Tuning a nanobody against a Tenacibaculum DUF4377 protein

The target is a DUF4377 domain-containing protein from Tenacibaculum, or possibly one domain of it: MGTMIYTKISSLFTRTISKKPKKEKLITIASKRIVNNINSLKKGILIKEKSFNDWTLYNRDIKGFIYEDGYEYELIVSENDIEKTFSLVRVLTKTKKLSENLPC

The binder starts as this nanobody: DVQLVESGGGVVQPGGSLRLSCVASGYTISTSFMGWYRQAPGKEREKVAHIFIKGKTEYADSAKGRFTISRDESKNTVYLQMNSLRPEDTAAYYCRALNLVLLGDYWGQGTLVTVSS

A model of the two together, with the target as the first chain:
Amino acid sequence: MGTMIYTKISSLFTRTISKKPKKEKLITIASKRIVNNINSLKKGILIKEKSFNDWTLYNRDIKGFIYEDGYEYELIVSENDIEKTFSLVRVLTKTKKLSENLPC
Amino acid sequence: DVQLVESGGGVVQPGGSLRLSCVASGYTISTSFMGWYRQAPGKEREKVAHIFIKGKTEYADSAKGRFTISRDESKNTVYLQMNSLRPEDTAAYYCRALNLVLLGDYWGQGTLVTVSS
Repeated sequence: MGTMIYTKISSLFTRTISKKPKKEKLITIASKRIVNNINSLKKGILIKEKSFNDWTLYNRDIKGFIYEDGYEYELIVSENDIEKTFSLVRVLTKTKKLSENLPC
Repeated sequence: DVQLVESGGGVVQPGGSLRLSCVASGYTISTSFMGWYRQAPGKEREKVAHIFIKGKTEYADSAKGRFTISRDESKNTVYLQMNSLRPEDTAAYYCRALNLVLLGDYWGQGTLVTVSS
């Protein structure tokens, strides 16, 4: 339900105009991942966002981010609007600690 | 297939009590971190209570002293006992399970709680 915008483009050399600003957001990455122990091949990252103050499962990679167990991170990420995945913009903090209230 | 079904919501007067139930199917709750969340009209969804796999409980400040989360593994059910209800507790209440074996984060459809005279 966005605002309807009338834009007329009559160009022989069309260039796709990206009007979506990159949405960067702060997320917290938990110091432990959830591991499927039967085959040990999938690892779920736990993320906390400002809009929901609780750990949520992010069962995908964050592009450009190399996770290290034992550290809680604060990251600036950008979100891919199509795939709904995150790419690393910048690591703000990397703190050696056990994150609180982990589901395990 | 994993399913969470909440029940026990309803209309109650201020100061009253309700007990919500969340019946899980498709897995056992002993391998899940479970919790209750709520969303009032026009507000963001918020934590109410958690119960960890080993049984430790945690509550939002708004729920401490009034609400109790518990579970019955024989019935594969998690409960939320809500006492001393207030109008600001009016919300849809959702059960959540984060299952460590399935690596799944599951939500129920919700049960409505209305606190009004």

The site is made mostly of target loops. The nanobody's CDR3 loop lies against target Ile34, Asn36 and Ile38 and reaches Asp54 and Leu57. Its framework meets target Phe52 and Asp54, while CDR1 and CDR2 both touch target Pro103. Residues are numbered sequentially along each chain, without an antibody numbering scheme. All structures and binding effects here are computed estimates, and it would take experiments to confirm them.

What happens with threonine in place of binder Arg96? This CDR3 arginine forms a salt bridge with target Asp54 and a hydrogen bond to the backbone of target Trp55. The predicted effect is negative. No reliable pose emerges, but a short, neutral side chain probably cannot replace either interaction.

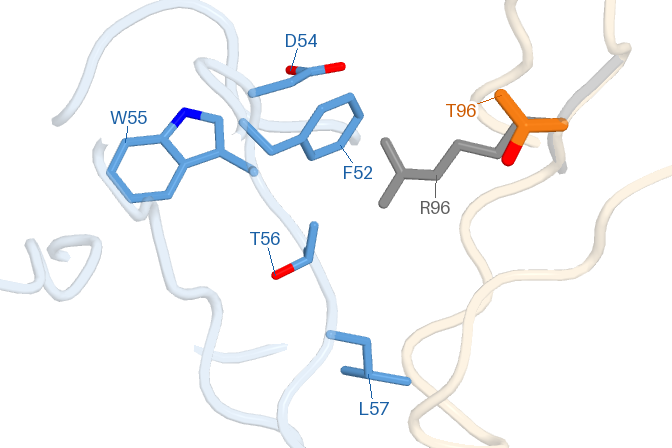
Threonine (orange) in place of binder Arg96 (gray), laid onto the earlier pose, with target Asp54 and Trp55 (blue). These views use one predicted model apiece and draw its polar contacts as dashes; some don't hold up in repeat predictions, and the text doesn't count them.

How does asparagine fare in place of binder Leu103? The leucine, also in CDR3, rests against target Ile34, Asn36 and Lys42. This mutation has a negative predicted effect and leaves the binding geometry uncertain. A small polar amide may be a poor substitute for a nonpolar group beside target Ile34.

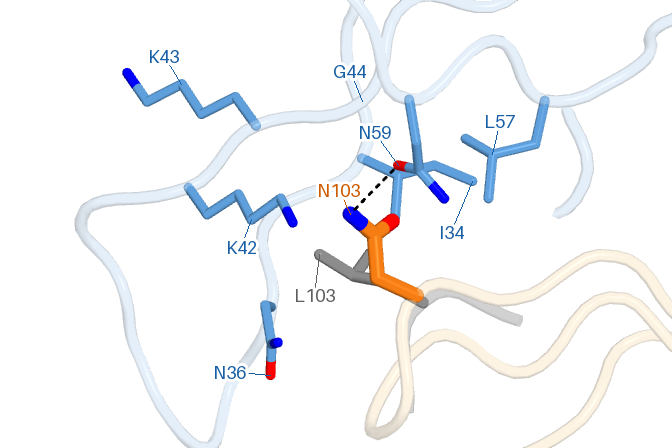
Asparagine in place of binder Leu103, with target Ile34, Asn36 and Lys42.

What about leucine in place of binder Asp105? The CDR3 aspartate accepts a hydrogen bond from the backbone of target Leu57. Again the predicted effect is negative, so the starting design remains the running best. The variant cannot be placed with confidence, perhaps because leucine's side chain cannot make that bond.

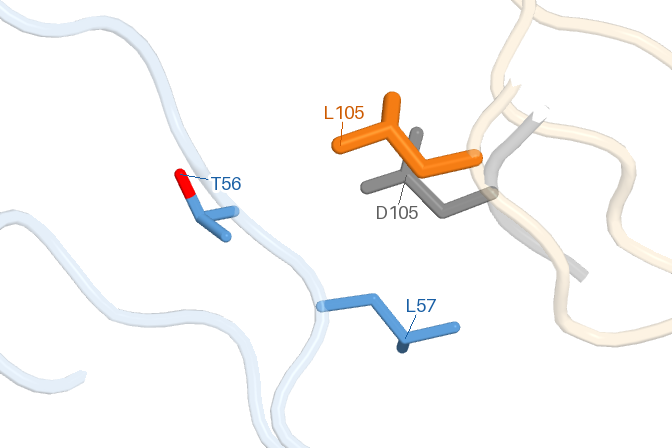
Leucine in place of binder Asp105, with target Thr56 and Leu57.

What does methionine do in place of binder Leu103, against target Ile34, Asn36 and Lys42? The predicted effect is positive, and this variant becomes the running best. Met103 touches target Ile34, Val35, Asn36 and Lys43, and its backbone hydrogen-bonds to target Asn59. An unbranched, flexible side chain likely follows this surface better while staying nonpolar.

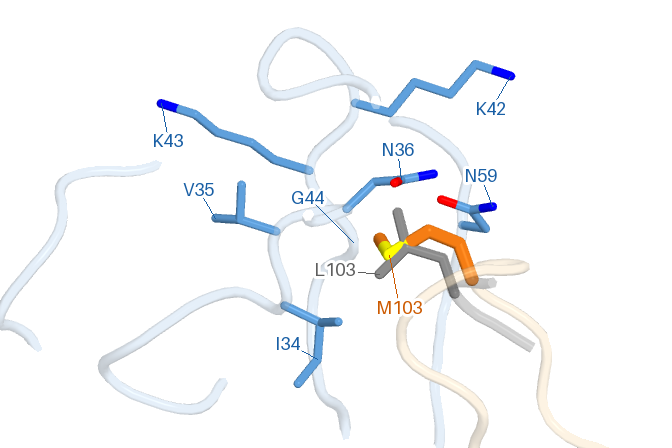
Methionine in place of binder Leu103, with target Ile34, Val35, Asn36, Lys43 and Asn59.

How does the running best respond to leucine in place of Arg96, the partner of target Asp54 and Trp55? The predicted effect is strongly negative, with no dependable pose. Leucine offers bulk but neither charge nor side-chain hydrogen bonds, which may leave the target's aspartate poorly compensated.

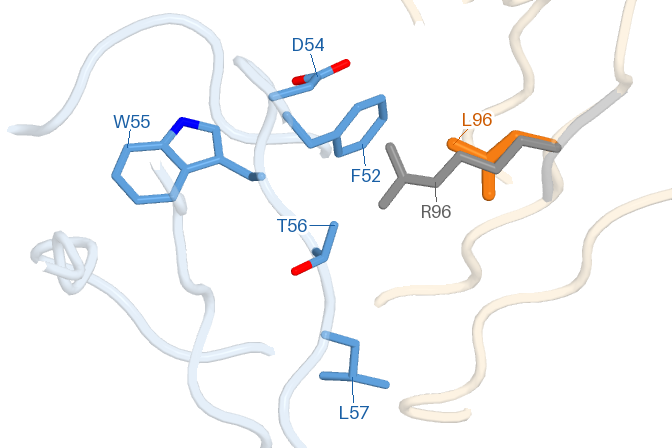
Leucine in place of binder Arg96, laid onto the earlier pose, with target Asp54 and Trp55.

And serine in place of binder Arg96, facing the same target residues? Here too the prediction is strongly negative, and the pose is unresolved. Serine is polar, but it is uncharged and probably too short to reach the arginine's partners.

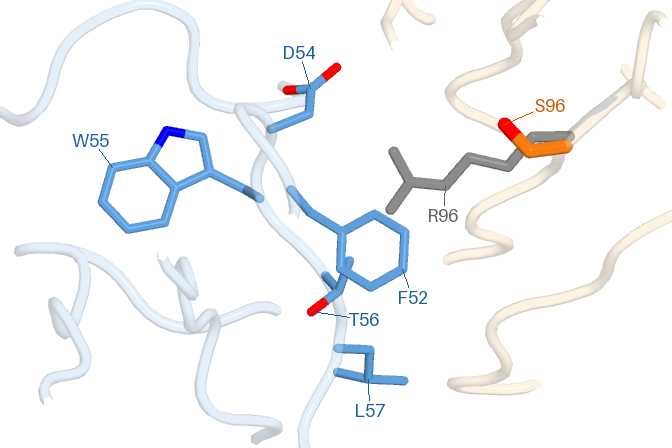
Serine in place of binder Arg96, with target Asp54 and Trp55.

What comes of leucine in place of binder Glu58? This CDR2 glutamate only grazes target Asn101. The predicted effect is about neutral, and the mutation is not kept. Leucine makes the same glancing contact, suggesting that the position is too peripheral to matter much.

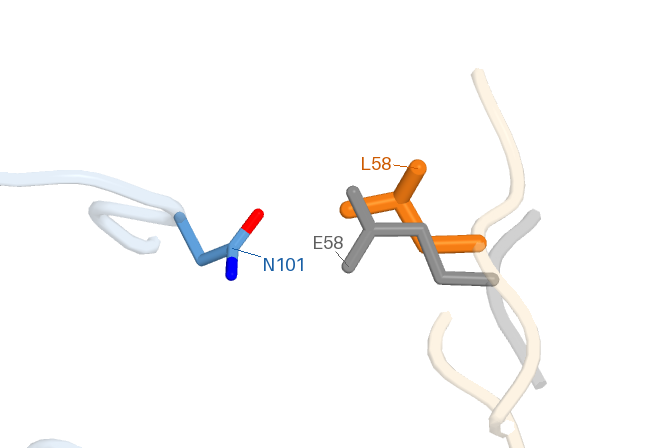
Leucine in place of binder Glu58, with target Asn101.

What if the binder takes both serine in place of Thr28 and tyrosine in place of Phe52? The CDR1 threonine has no lasting target contact, while the CDR2 phenylalanine lies against target Pro103. Together they have a positive predicted effect, and both enter the running best. Ser28 still makes no consistent contact, and Tyr52 keeps its ring on the proline. Location makes the tyrosine the likelier contributor, but neither mutation is tested alone, and the unchanged contacts do not explain the gain.

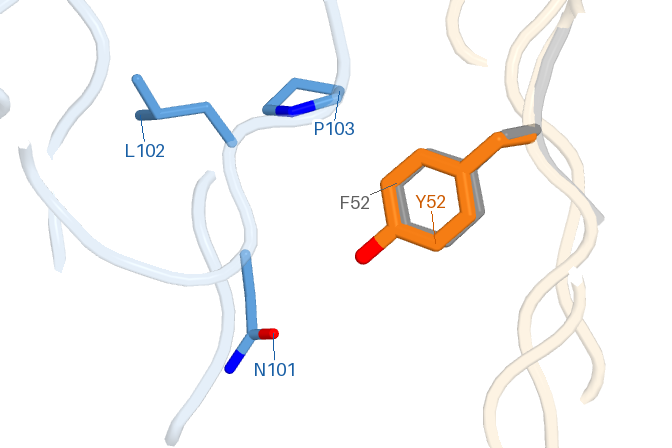
Tyrosine in place of binder Phe52, with target Asn101, Leu102 and Pro103.

How does methionine do in place of binder Leu98, a CDR3 residue that also touches target Pro103? The prediction is essentially unchanged, so leucine stays. Methionine reaches target Leu46, Thr56 and Leu57 as well as the proline, yet the wider contact brings no evident benefit in this design.

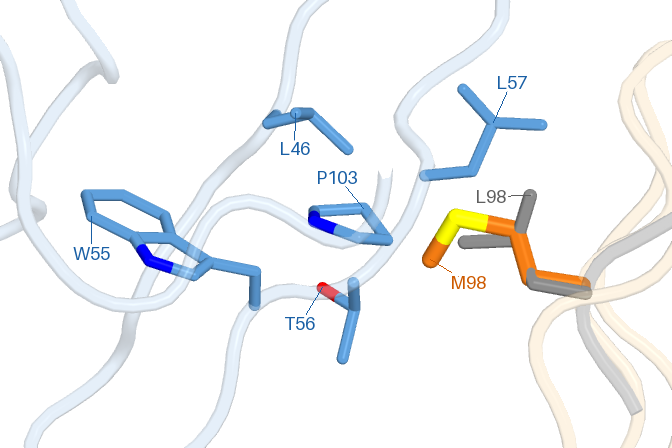
Methionine in place of binder Leu98, with target Leu46, Thr56, Leu57 and Pro103.

What follows from phenylalanine in place of binder Leu100? This CDR3 leucine leans on target Ile34. A positive predicted effect makes the variant the running best. Phe100 contacts target Ile34, Asn37 and Cys104, and its backbone hydrogen-bonds to that of Asn37. Binder Tyr52 also gains a hydrogen bond to the backbone of target Leu102. The broad ring plausibly spans the gap between these target loops.

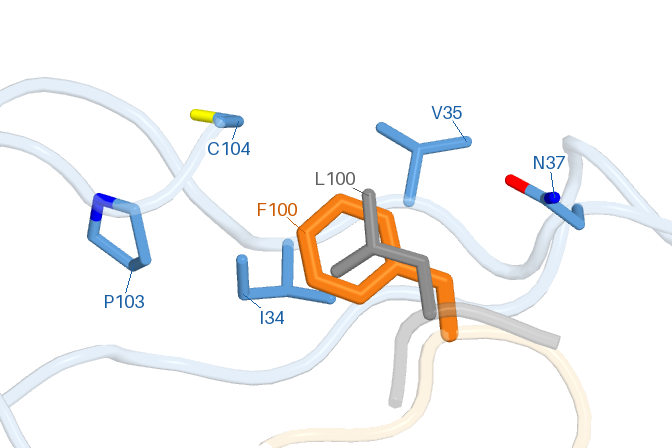
Phenylalanine in place of binder Leu100, with target Ile34, Asn37 and Cys104.

What about lysine in place of binder Arg96, which bonds to target Asp54 and Trp55? The effect is predicted to be strongly negative. Lysine retains both the salt bridge and the hydrogen bond, so the contacts do not account for the loss. Arginine's flat guanidinium group may provide a bonding geometry that a single amine cannot match.

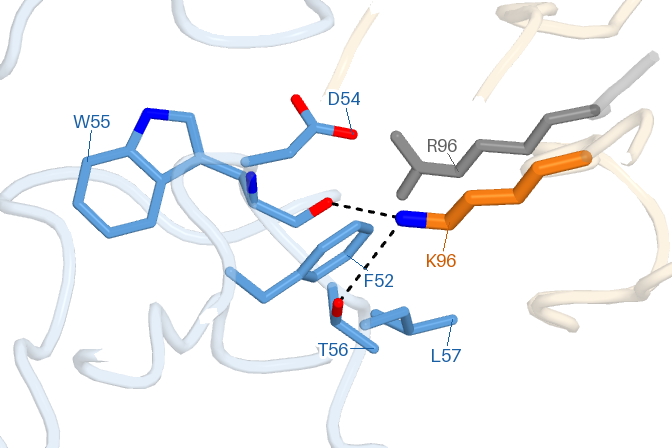
Lysine in place of binder Arg96, with target Asp54 and Trp55.

How does the binder fare with tyrosine in place of Phe33 and asparagine in place of Leu98? Phe33, in CDR1, sits against target Pro103, and Leu98 now touches target Ile34 as well as that proline. For the pair, the predicted effect is strongly negative, and no trustworthy pose results. Added polarity around the proline may be responsible, though neither mutation can be singled out.

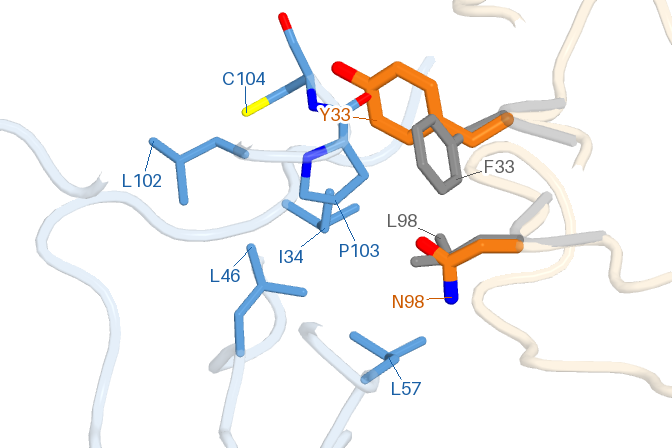
Tyrosine in place of binder Phe33 and asparagine in place of Leu98, laid onto the earlier pose, with target Ile34 and Pro103.

What does valine do in place of binder Phe100, which meets target Ile34, Asn37 and Cys104? Its predicted effect is negative. Valine still touches the first two but loses Cys104 and the backbone bond with Asn37. Elsewhere, binder Tyr52 loses its bond to target Leu102, and binder Glu44 its contact with target Ser51. Valine seems too short to bridge the loops.

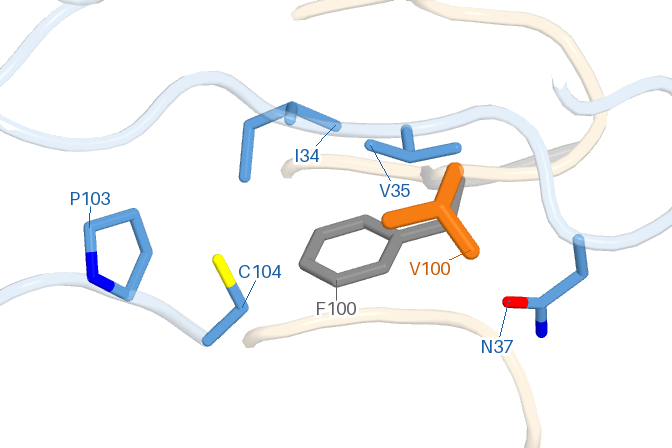
Valine in place of binder Phe100, with target Ile34, Asn37 and Cys104.

What happens with tryptophan in place of binder Met103, currently against target Ile34, Asn36 and Lys43? The predicted effect is strongly negative. The ring additionally reaches target Val35, Lys42, Gly44, Leu57 and Asn59, but hydrogen bonds disappear between binder Val101 and target Asn36 and between binder Asp105 and target Leu57. Its bulk probably nudges the neighboring CDR3 residues out of position.

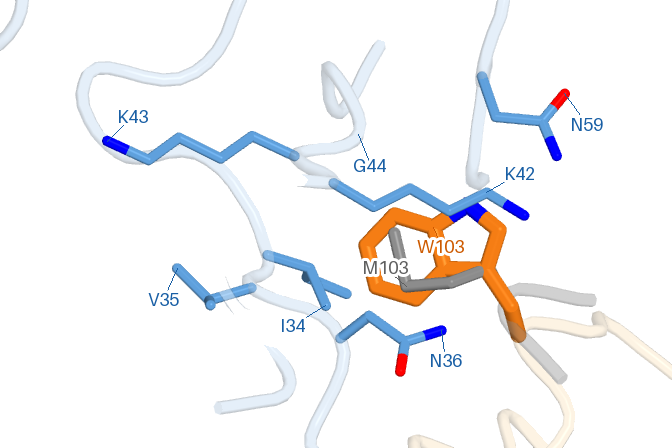
Tryptophan in place of binder Met103, with target Ile34, Asn36, Lys43 and Asn59.

How about serine in place of binder Tyr52? The tyrosine covers target Pro103 and hydrogen-bonds to the backbone of target Leu102. The prediction is negative, so tyrosine stays. Serine scarcely reaches the proline, and target Asp54 trades a hydrogen bond from binder His50 for a salt bridge with binder Lys47. Losing the ring against the proline is the likely cost.

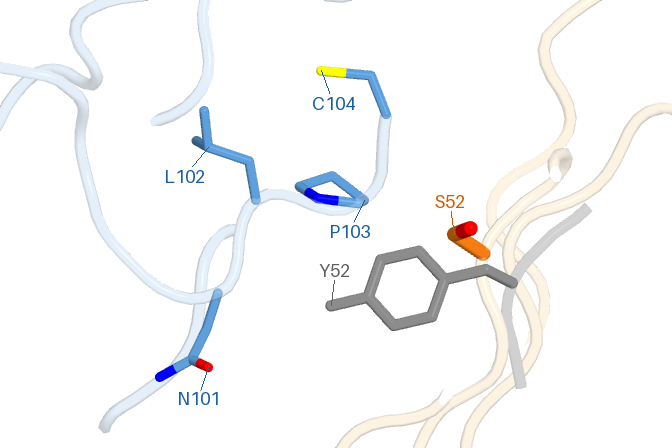
Serine in place of binder Tyr52, with target Leu102 and Pro103.

What does methionine in place of binder Leu98 do now that Phe100 is present? The leucine touches target Ile34 and Pro103. This time the predicted effect is positive, and the mutation is kept. Met98 holds those contacts and adds target Leu46, Thr56 and Leu57, while binder Met103 gains contact with target Asn59. Binder Tyr52 gives up its bond to target Leu102, and binder Glu44 its contact with target Ser51. Only position 100 differs from the earlier Met98 variant, so Phe100 may seat the loop where methionine's reach becomes useful.

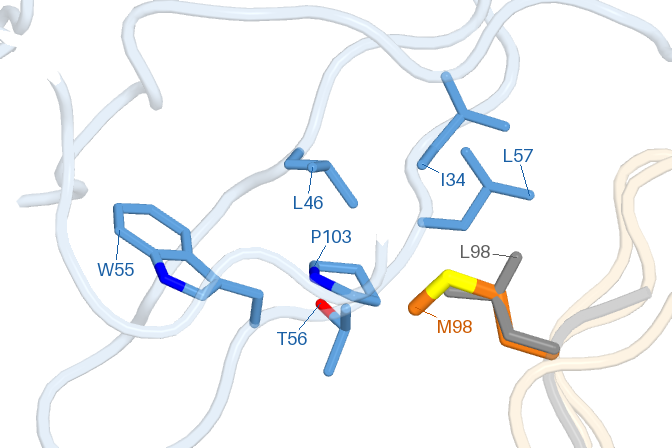
Methionine in place of binder Leu98, with target Ile34, Leu46, Thr56, Leu57 and Pro103.

That variant is the best overall, with a confidently modelled interface and a strongly positive predicted effect relative to the start. It carries Ser28, Tyr52, Met98, Phe100 and Met103: DVQLVESGGGVVQPGGSLRLSCVASGYSISTSFMGWYRQAPGKEREKVAHIYIKGKTEYADSAKGRFTISRDESKNTVYLQMNSLRPEDTAAYYCRAMNFVLMGDYWGQGTLVTVSS

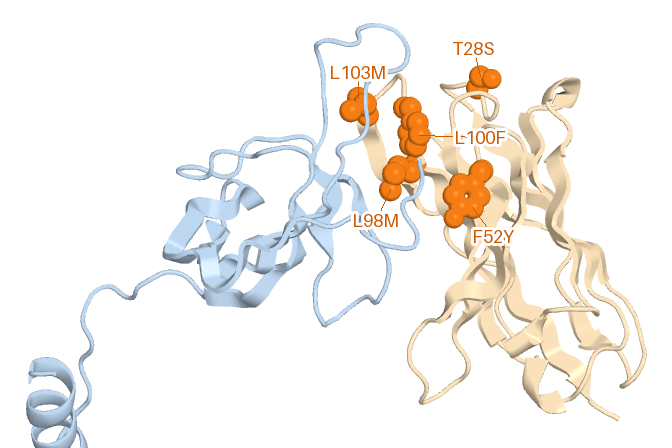
The whole final complex, with the target pale blue, the binder pale orange and the side chains that differ from the start as orange spheres.

The predictions favor a precise polar anchor beside well-fitted nonpolar contacts. The anchor is binder Arg96 on target Asp54 and Trp55, where even lysine falls short. Binder Tyr37 and His50 also bond to that aspartate, and binder Tyr37 and Trp107 meet target Phe52, though none of these is varied. At binder position 105, the predictions prefer an aspartate that bonds to the backbone of target Leu57.

Around target Ile34 and Pro103, they favor aromatic rings at binder positions 52 and 100, flexible methionine at 103, and methionine at 98 once Phe100 is present. They argue against replacing Arg96, putting leucine at 105, shrinking 52 or 100, using a small polar residue or a bulky ring at 103, and making 33 and 98 more polar together. A wider contact surface alone does not ensure better predicted binding, especially when it costs CDR3 its hydrogen bonds to the target.